Engineer: The target is ribosomal protein S18-alanine N-acetyltransferase from Prochlorococcus: MLKHDIQAMEVIHLGPEQINACMELNQLALNGLWSKQQWIQELIDSRSLCMGVLKSSTLLALACGWLVVDELHLTAIGVHPQHRRQGLARLLLSKLLEQGQRTGAIHATLEVARNNSAARGLYESCGFKTAGCRHHYYSNGQDALIQWRSLGKQAEPRQKI

The starting minibinder is: SLLEAALARAESIRNPEIRKMGLRLRDFMADKAARADMSNPDNVRYLAELASRKFAKIEALEQ

Folding the sequences together gives this model.
């Protein structure tokens, strides 16, 4: 369903029909994060939430999370290099978090390298906070930050008793 | 290892739909371990504890 009269930009759920677009963005924006088989698994798993921004049949950005009971784990986020600095990652992450909340998540978590200031800035702008640090977590010796956000506190009833 | 013991819990889940979640969790945790320096015993303990907490949530669904 088209939501934008002026511009044909649309947030959609990604399925197996978008595998080729996901593989292209995987190389362009994610440094080859997942194999094709891993992408197929993410796109068909009923507990995975994979979302993308389309414009004129081109996939401009994607974000994926995996819901484990009540926890949404962010697993991928990437923006086409020619479309950065337009707020697409923030928009898409916000939509992913909304969808996770609707499907039962009460918080979201992720891991990010300490020296990845761009990703940290994005996540913090979406309400994530650092909850822990794993020293020398990655094989190259880098620390990982564990970031966390509540999804349940924003969903309180309109009237509290 | 401590992590391998935690991940073996996936095989004890009897309900088929909940078992699918357990097997997916095992694969998810294996992917995390593949990115981590597992020669660091603090990372082994961290991932094992994380896996155990998540399996406990999944196993609770069988009740």
């Amino acid at each position: 369903m088209l939501k934008h009269d002026i511009q044909a930009m649309e947030v959609i759920h990604l399925g197996p029909e978008q595998i080729n677009a996901c593989m292209e963005l995987n190389q362009l924006a994610l440094n080859g994060l997942w194999s094709k088989q891993q992408w197929i698994q993410e796109l068909i798993d009923s507990r995975s939430l994979c979302m993308g921004v389309l414009k004129s049949s081109t996939l401009l950005a994607l974000a994926c999370g995996w819901l484990v009971v009540d926890e949404l784990h962010l697993t991928a986020i990437g923006v086409h290099p020619q479309h950065r600095r337009q707020g697409l990652a923030r928009l898409l992450l916000s939509k992913l978090l909304e969808q996770g909340q609707r499907t039962g998540a009460i918080h979201a978590t992720l891991e990010v390298a300490r020296n990845n200031s761009a990703a940290r800035g994005l996540y913090e702008s979406c309400g994530f906070k650092t909850a822990g640090c794993r020293h020398h977590y990655y094989s190259n010796g880098q620390d990982a930050l564990i970031q966390w956000r509540s999804l349940g506190k924003q969903a309180e009833p309109r009237q509290k008793i | 290892s401590l992590l391998e013991a935690a991940l073996a819990r996936a095989e004890s889940i009897r309900n088929p739909e909940i078992r699918k979640m357990g097997l997916r969790l095992r694969d998810f945790m294996a992917d995390k371990a593949a990115r981590a320096d597992m020669s660091n015993p603090d990372n082994v303990r961290y991932l094992a504890e994380l896996a155990s907490r998540k399996f406990a949530k999944i196993e609770a669904l069988e009740q």

Analyst: Every structure and outcome here is a computed prediction, and no binding has been measured.

Engineer: Is Asp27Arg with Ala56Glu an upgrade for the binder?

Analyst: Yes, a predicted upgrade, and it becomes the best design so far. In helix 2, Asp27 has no lasting contact, whereas Arg27 lies against the target's Gln38 and Glu42 and forms a salt bridge with the latter. Position 56, in helix 3, makes no stable contact either way. Binder Asp31 and the backbone of Lys32 also gain hydrogen bonds to target Trp34 and Tyr137, respectively. A positive charge plausibly suits this acidic spot, but neither substitution is tested alone.

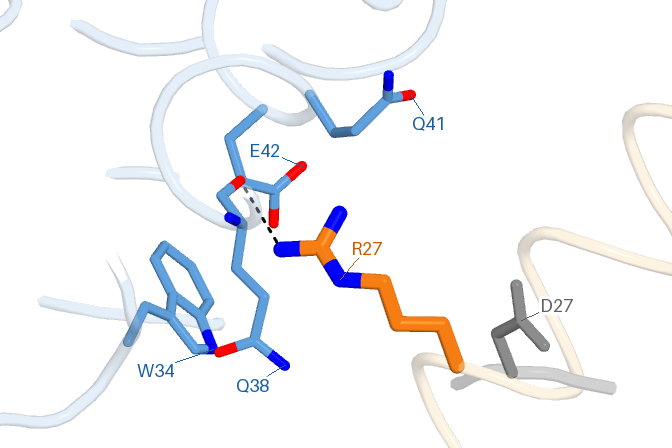
Asp27Arg near target Trp34, Gln38, Gln41 and Glu42, with the old side chain gray, the new one orange and target residues blue. Here and below, any dashes link polar atoms that lie close in one sampled model; the description keeps to bonds found in a majority of the models.

Engineer: What is the expected binding outcome of Phe28Met?

Analyst: Probably unchanged binding, so Phe28 stays. From helix 2, its ring rests on the target's Trp66, His73 and Thr75. Methionine keeps the contacts with Trp66 and His73, which suggests that a flexible hydrophobic chain can stand in for the ring.

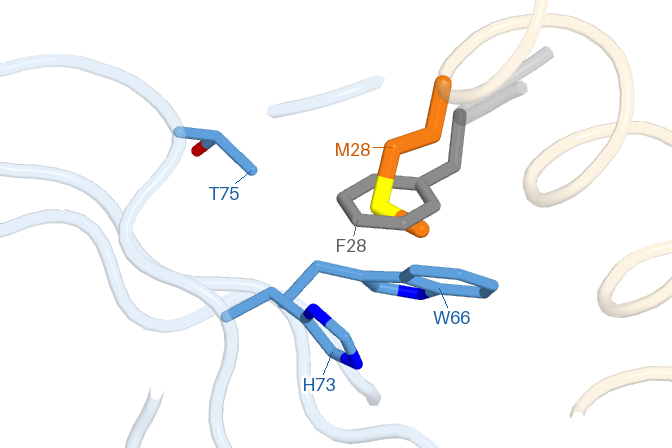
Phe28Met beside target Trp66, His73 and Thr75.

Engineer: Is the variant with Ala36Val and Lys54Leu predicted to bind the target worse?

Analyst: No, it is predicted to bind better, and both substitutions carry forward. In the loop, Val36 keeps alanine's contact with target Tyr137 and adds a backbone hydrogen bond to Ser139. In helix 3, position 54 trades a salt bridge with target Glu71 for packing against Val68 and His73, while binder Arg53 takes up that bridge. Binder Arg27 loses some packing and Lys32 its backbone hydrogen bond. Added hydrophobic contact may outweigh those losses, though the credit belongs to the pair.

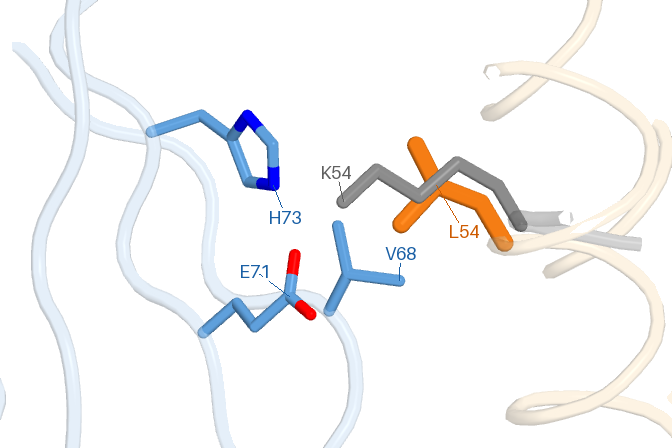
Lys54Leu beside target Val68, Glu71 and His73.

Engineer: Is the Leu50Met variant modelled as a stronger binder?

Analyst: No, it is expected to bind about as well, and is set aside. Leu50, in helix 3, has no regular partner on the target, and methionine only grazes target Glu111. Binder Leu54 also loses contact with target His73.

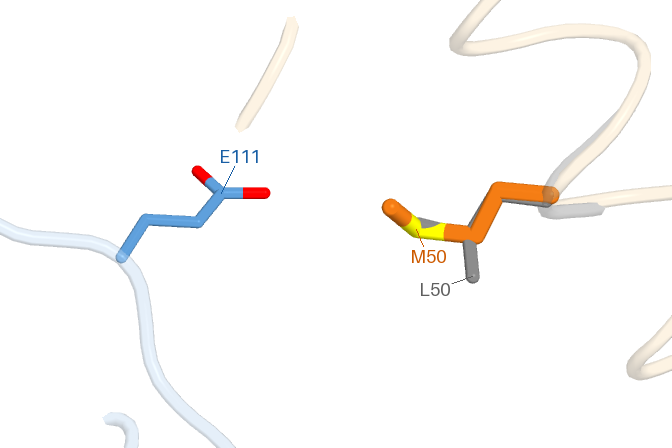
Leu50Met near target Glu111.

Engineer: Gain, loss or no change from Lys57Tyr?

Analyst: No predicted change, so Lys57 stays in helix 3. Lysine lies against the target's Val69 and Glu71 and forms salt bridges with Asp70 and Glu71. Tyrosine engages only Glu71, through packing and a hydrogen bond, while binder Arg27 regains its earlier packing. These changes may offset each other.

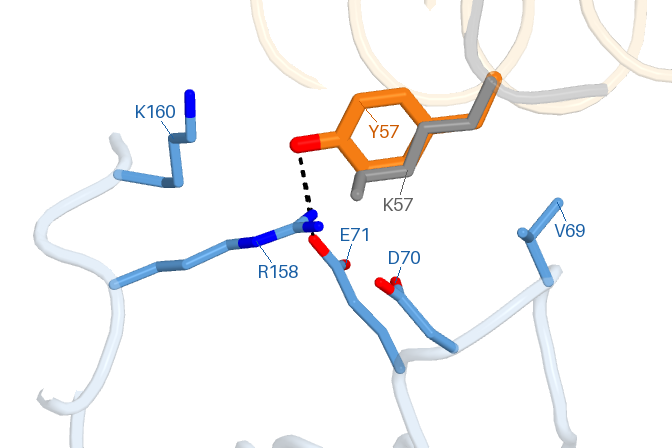
Lys57Tyr near target Val69, Asp70 and Glu71.

Engineer: Is Lys32Arg with Asp37Asn an upgrade?

Analyst: No, more of a sidegrade in the predictions, and neither is kept. Arg32, in helix 2, preserves lysine's salt bridge with target Glu111 and adds some packing there. Loop residue 37 bonds to target Tyr137 backbone to backbone, which either side chain allows.

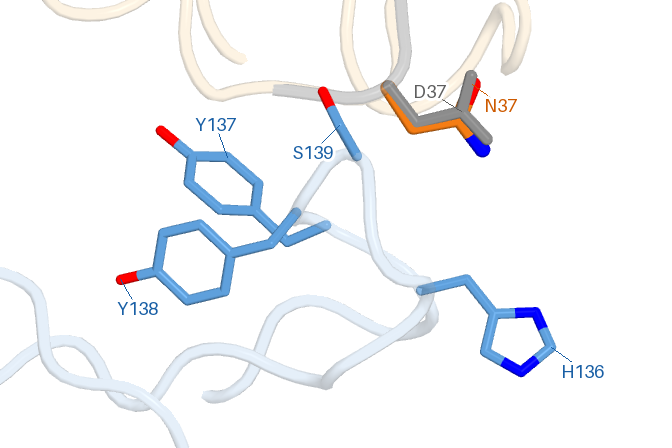
Asp37Asn beside target His136, Tyr137, Tyr138 and Ser139.

Engineer: What is the expected binding outcome of Leu25Tyr with Ile58Phe?

Analyst: Probably much diminished binding, so both are dropped. Tyr25, in helix 2, touches target Trp66 as leucine does. Phe58, in helix 3, keeps isoleucine's contact with target Val68 and also reaches Trp66. The contacts alone don't explain so large a loss. The bigger rings may crowd this patch or the binder's own core, and either could be responsible.

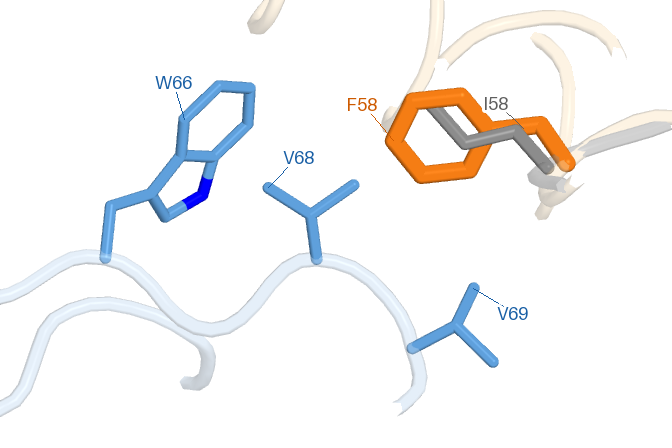
Ile58Phe beside target Trp66, Val68 and Val69.

Engineer: Is the variant with Asn15Gln and Asp31Phe expected to bind worse?

Analyst: No, about equally by prediction, so the best design so far stands. Loop position 15 has no consistent contact in either form. In helix 2, Asp31 hydrogen-bonds to the target's Trp34 and Gln38, while phenylalanine simply leans on Gln38, apparently an even exchange.

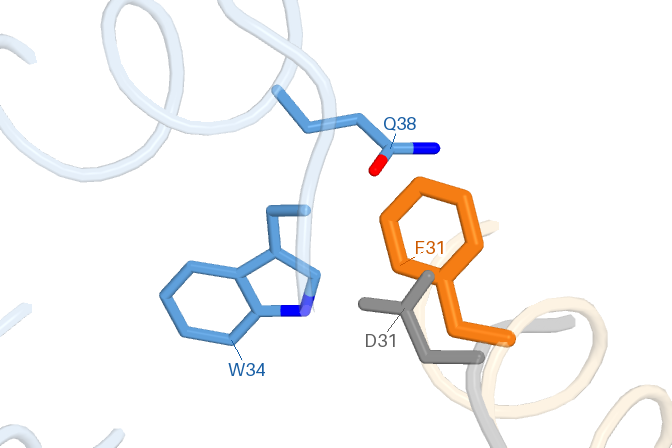
Asp31Phe beside target Trp34 and Gln38.

Engineer: Does Phe28Glu with Arg35Met give a stronger predicted binder?

Analyst: No, it is modelled to bind about as well, and neither helix 2 substitution is kept. Glu28 still touches target Trp66, but loses His73 and Thr75 and brings a negative charge near Glu42, whose salt bridge with binder Arg27 disappears. Met35 retains arginine's backbone-to-backbone bond with target Ser139. The contacts look poorer and don't account for the level result.

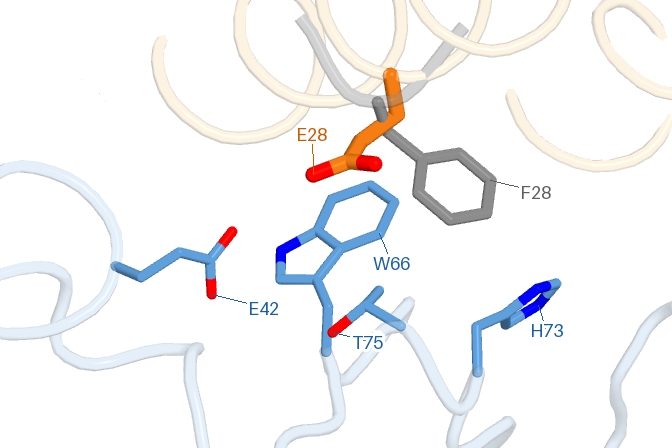
Phe28Glu among target Glu42, Trp66, His73 and Thr75.

Engineer: Gain, loss or no change from Asp37His with Tyr46Trp?

Analyst: No computed change, and neither carries forward. His37 keeps the loop's backbone bond to target Tyr137 and adds contact with His136. In helix 3, Tyr46 rests on the target's Arg134 and Tyr137, whereas tryptophan rests on Arg134 and Ile146. Either aromatic seems to fit.

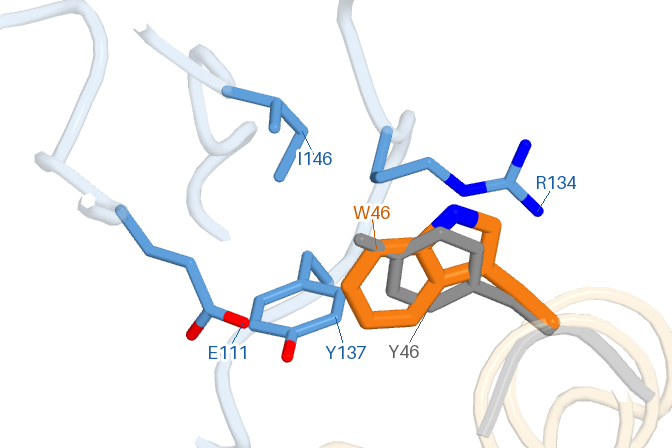
Tyr46Trp near target Arg134, Tyr137 and Ile146.

Engineer: Is Arg27Asp with Val36Ala an upgrade?

Analyst: No, a predicted sidegrade, so Arg27 and Val36 remain. Asp27 keeps a hydrogen bond that arginine now makes to target Gln41, but loses the Glu42 salt bridge. Ala36 still touches target Tyr137, without the bond to Ser139. This step restores both starting residues at no clear cost, which cautions against crediting Arg27 or Val36 for the earlier gains.

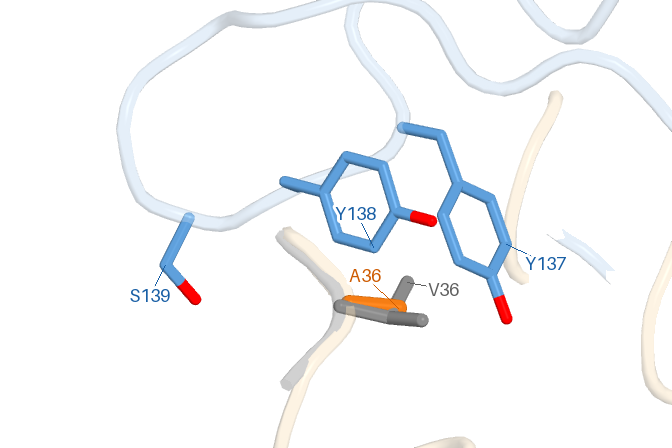
Val36Ala beside target Tyr137, Tyr138 and Ser139.

Engineer: What is the expected binding outcome of Leu47Phe with Leu61Phe?

Analyst: Probably unchanged binding, so helix 3 keeps both leucines. Phe47 settles against target Tyr137, which leucine only brushes, and position 61 meets target Val69 either way. Binder Leu54 loses contact with target Val68, so the extra bulk may merely redistribute the packing.

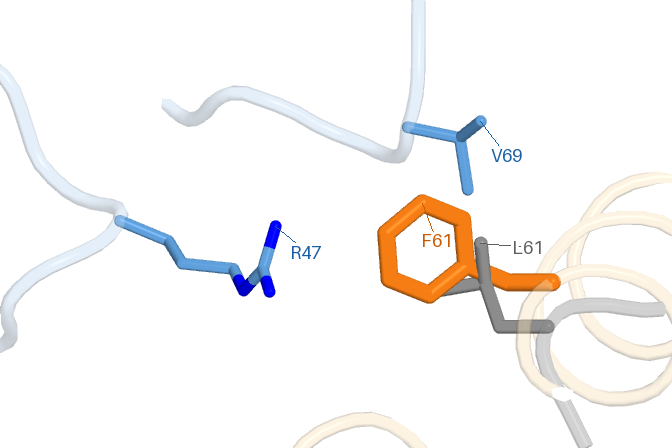
Leu61Phe near target Arg47 and Val69.

Engineer: Is the variant with Phe28Asp and Tyr46Arg predicted to bind worse?

Analyst: Yes, far worse in the prediction, and it is discarded. Phe28 normally covers the target's Trp66, His73 and Thr75, and binder Tyr46 meets target Arg134 and Tyr137. The variant cannot be placed reliably on the target, so its contacts are unknown. Replacing both rings with charged groups may remove packing and bring like charges together, with the share of each unclear.

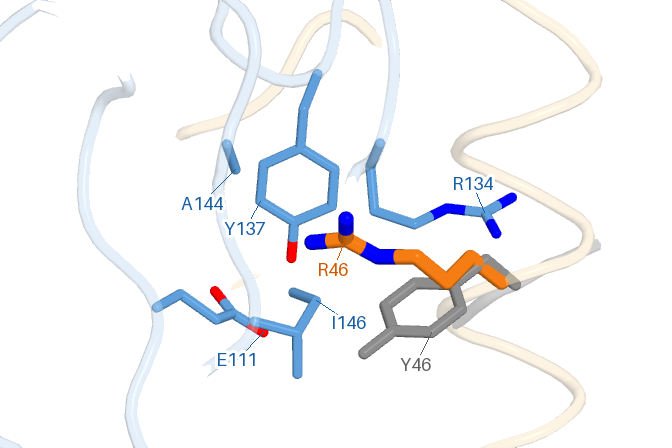
Tyr46Arg, laid onto the earlier design's pose, near target Glu111, Arg134 and Tyr137.

Engineer: Is the Ala34Glu variant a stronger binder in the predictions?

Analyst: Yes, it is predicted to be stronger, and becomes the best design so far. Ala34, in helix 2, only skims target Ser139, and glutamate is similarly marginal against Gln38 and Ser139. Such faint contacts leave the gain unexplained.

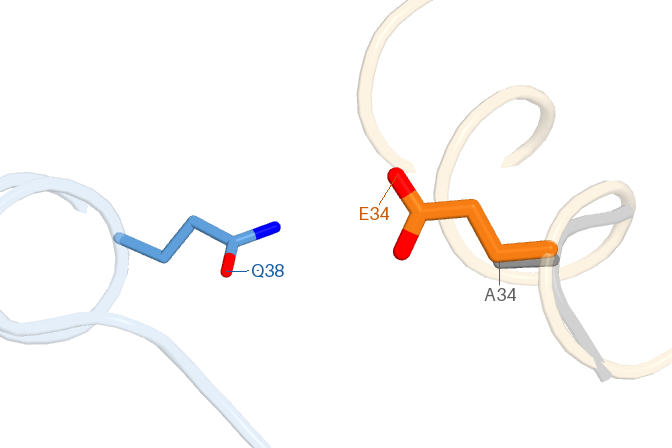
Ala34Glu near target Gln38.

Engineer: Gain, loss or no change from Arg27Pro with Leu54Pro?

Analyst: A large predicted loss, so neither is kept. In the best design so far, Arg27 touches target Gln41 and forms salt bridges with Glu42 and Asp45, while binder Leu54 sits against target Val68 and His73. No dependable bound arrangement emerges for the variant. Proline lacks the backbone hydrogen that a helix needs, so these substitutions probably disrupt helices 2 and 3.

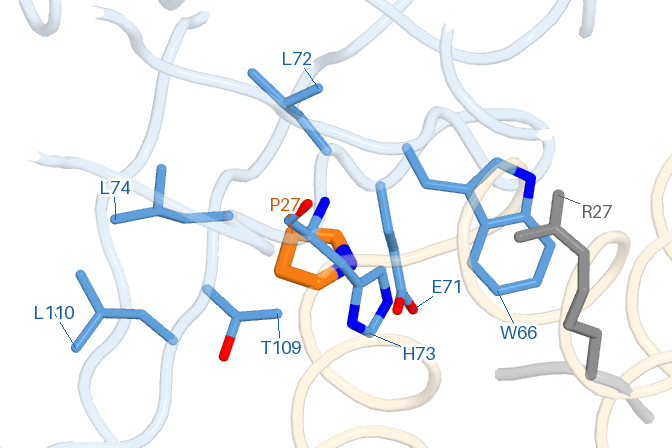
Arg27Pro, laid onto the earlier design's pose, with target Trp66, Glu71 and His73.

Engineer: Is Val36Arg an upgrade?

Analyst: No, a predicted downgrade, and Val36 stays. Arginine keeps valine's contacts with the target's Tyr137 and Ser139, and adds packing against Tyr138 and a salt bridge with Glu111. The added contacts don't explain a loss. Perhaps confining a long, charged chain is costly here, especially as binder Lys32 already pairs with that glutamate.

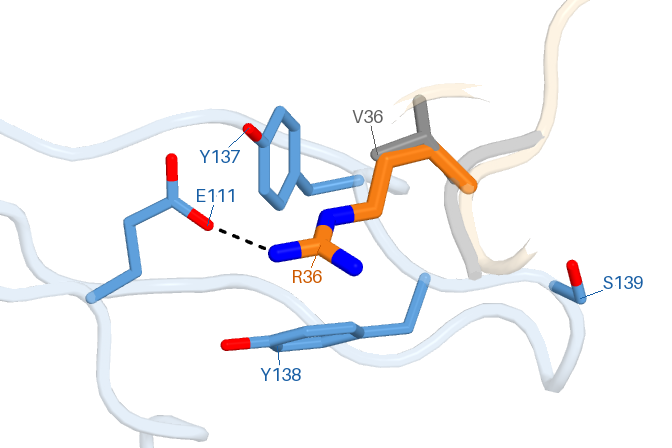
Val36Arg among target Glu111, Tyr137, Tyr138 and Ser139.

Engineer: What is the expected binding outcome of Arg27Leu with Phe28Val?

Analyst: Probably diminished binding, so both are dropped. Leu27 loses arginine's hold on the target's Gln41, Glu42 and Asp45, and Val28 reaches target Trp66 but no longer His73 or Thr75. Similar losses are tolerated in earlier steps, so valine's short, branched shape, which is less suited to a helix, may contribute. Neither substitution can be blamed alone.

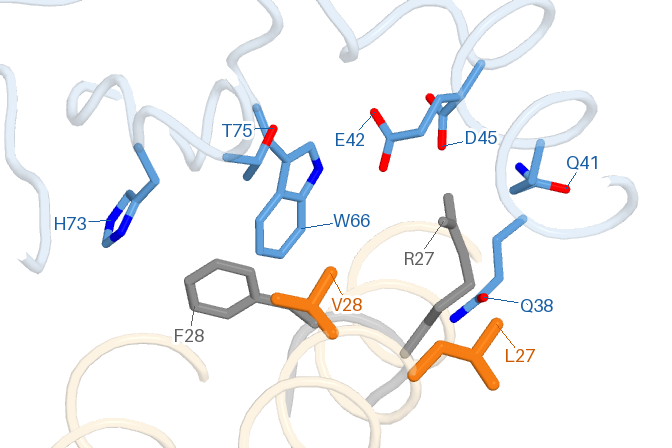
Arg27Leu and Phe28Val near target Gln41, Glu42, Asp45, Trp66, His73 and Thr75.

Engineer: Which design is best overall?

Analyst: The one carrying Asp27Arg, Ala34Glu, Ala36Val, Lys54Leu and Ala56Glu. It is predicted to bind far better than the start, with a confidently modelled interface.

Its sequence is: SLLEAALARAESIRNPEIRKMGLRLRRFMADKAERVDMSNPDNVRYLAELASRLFEKIEALEQ

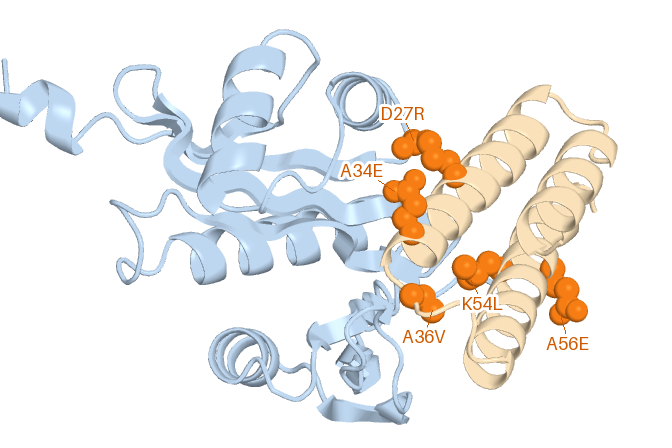
The final complex, with the target pale blue, the binder pale orange and side chains that differ from the start as orange spheres.

Engineer: What does this target want from a binder?

Analyst: The predictions favor hydrophobic side chains at binder positions 25, 28, 54, 58 and 61, covering the target's Trp66, Val68, Val69 and His73. Phenylalanine or methionine serves at 28, with leucine or isoleucine at the others. Around that patch, the favored design sets positive charges against the target's acids: binder Arg24 and Arg27 meet Glu42 and Asp45, Lys32 meets Glu111, Arg53 meets Glu71, and Lys57 meets Asp70 and Glu71. The bridges from 27 and 57 each appear dispensable.

Along the target's loop, the predictions favor backbone hydrogen bonds from binder residues 35 to 37 to target Tyr137 and Ser139, supported by binder Asn43, a small side chain at 36 and an aromatic at 46. They also favor glutamate at 34, for no evident structural reason.

They disfavor arginine at 36 and several paired changes: larger rings at 25 and 58, charges replacing the aromatics at 28 and 46, leucine at 27 with valine at 28, and prolines within the contacting helices.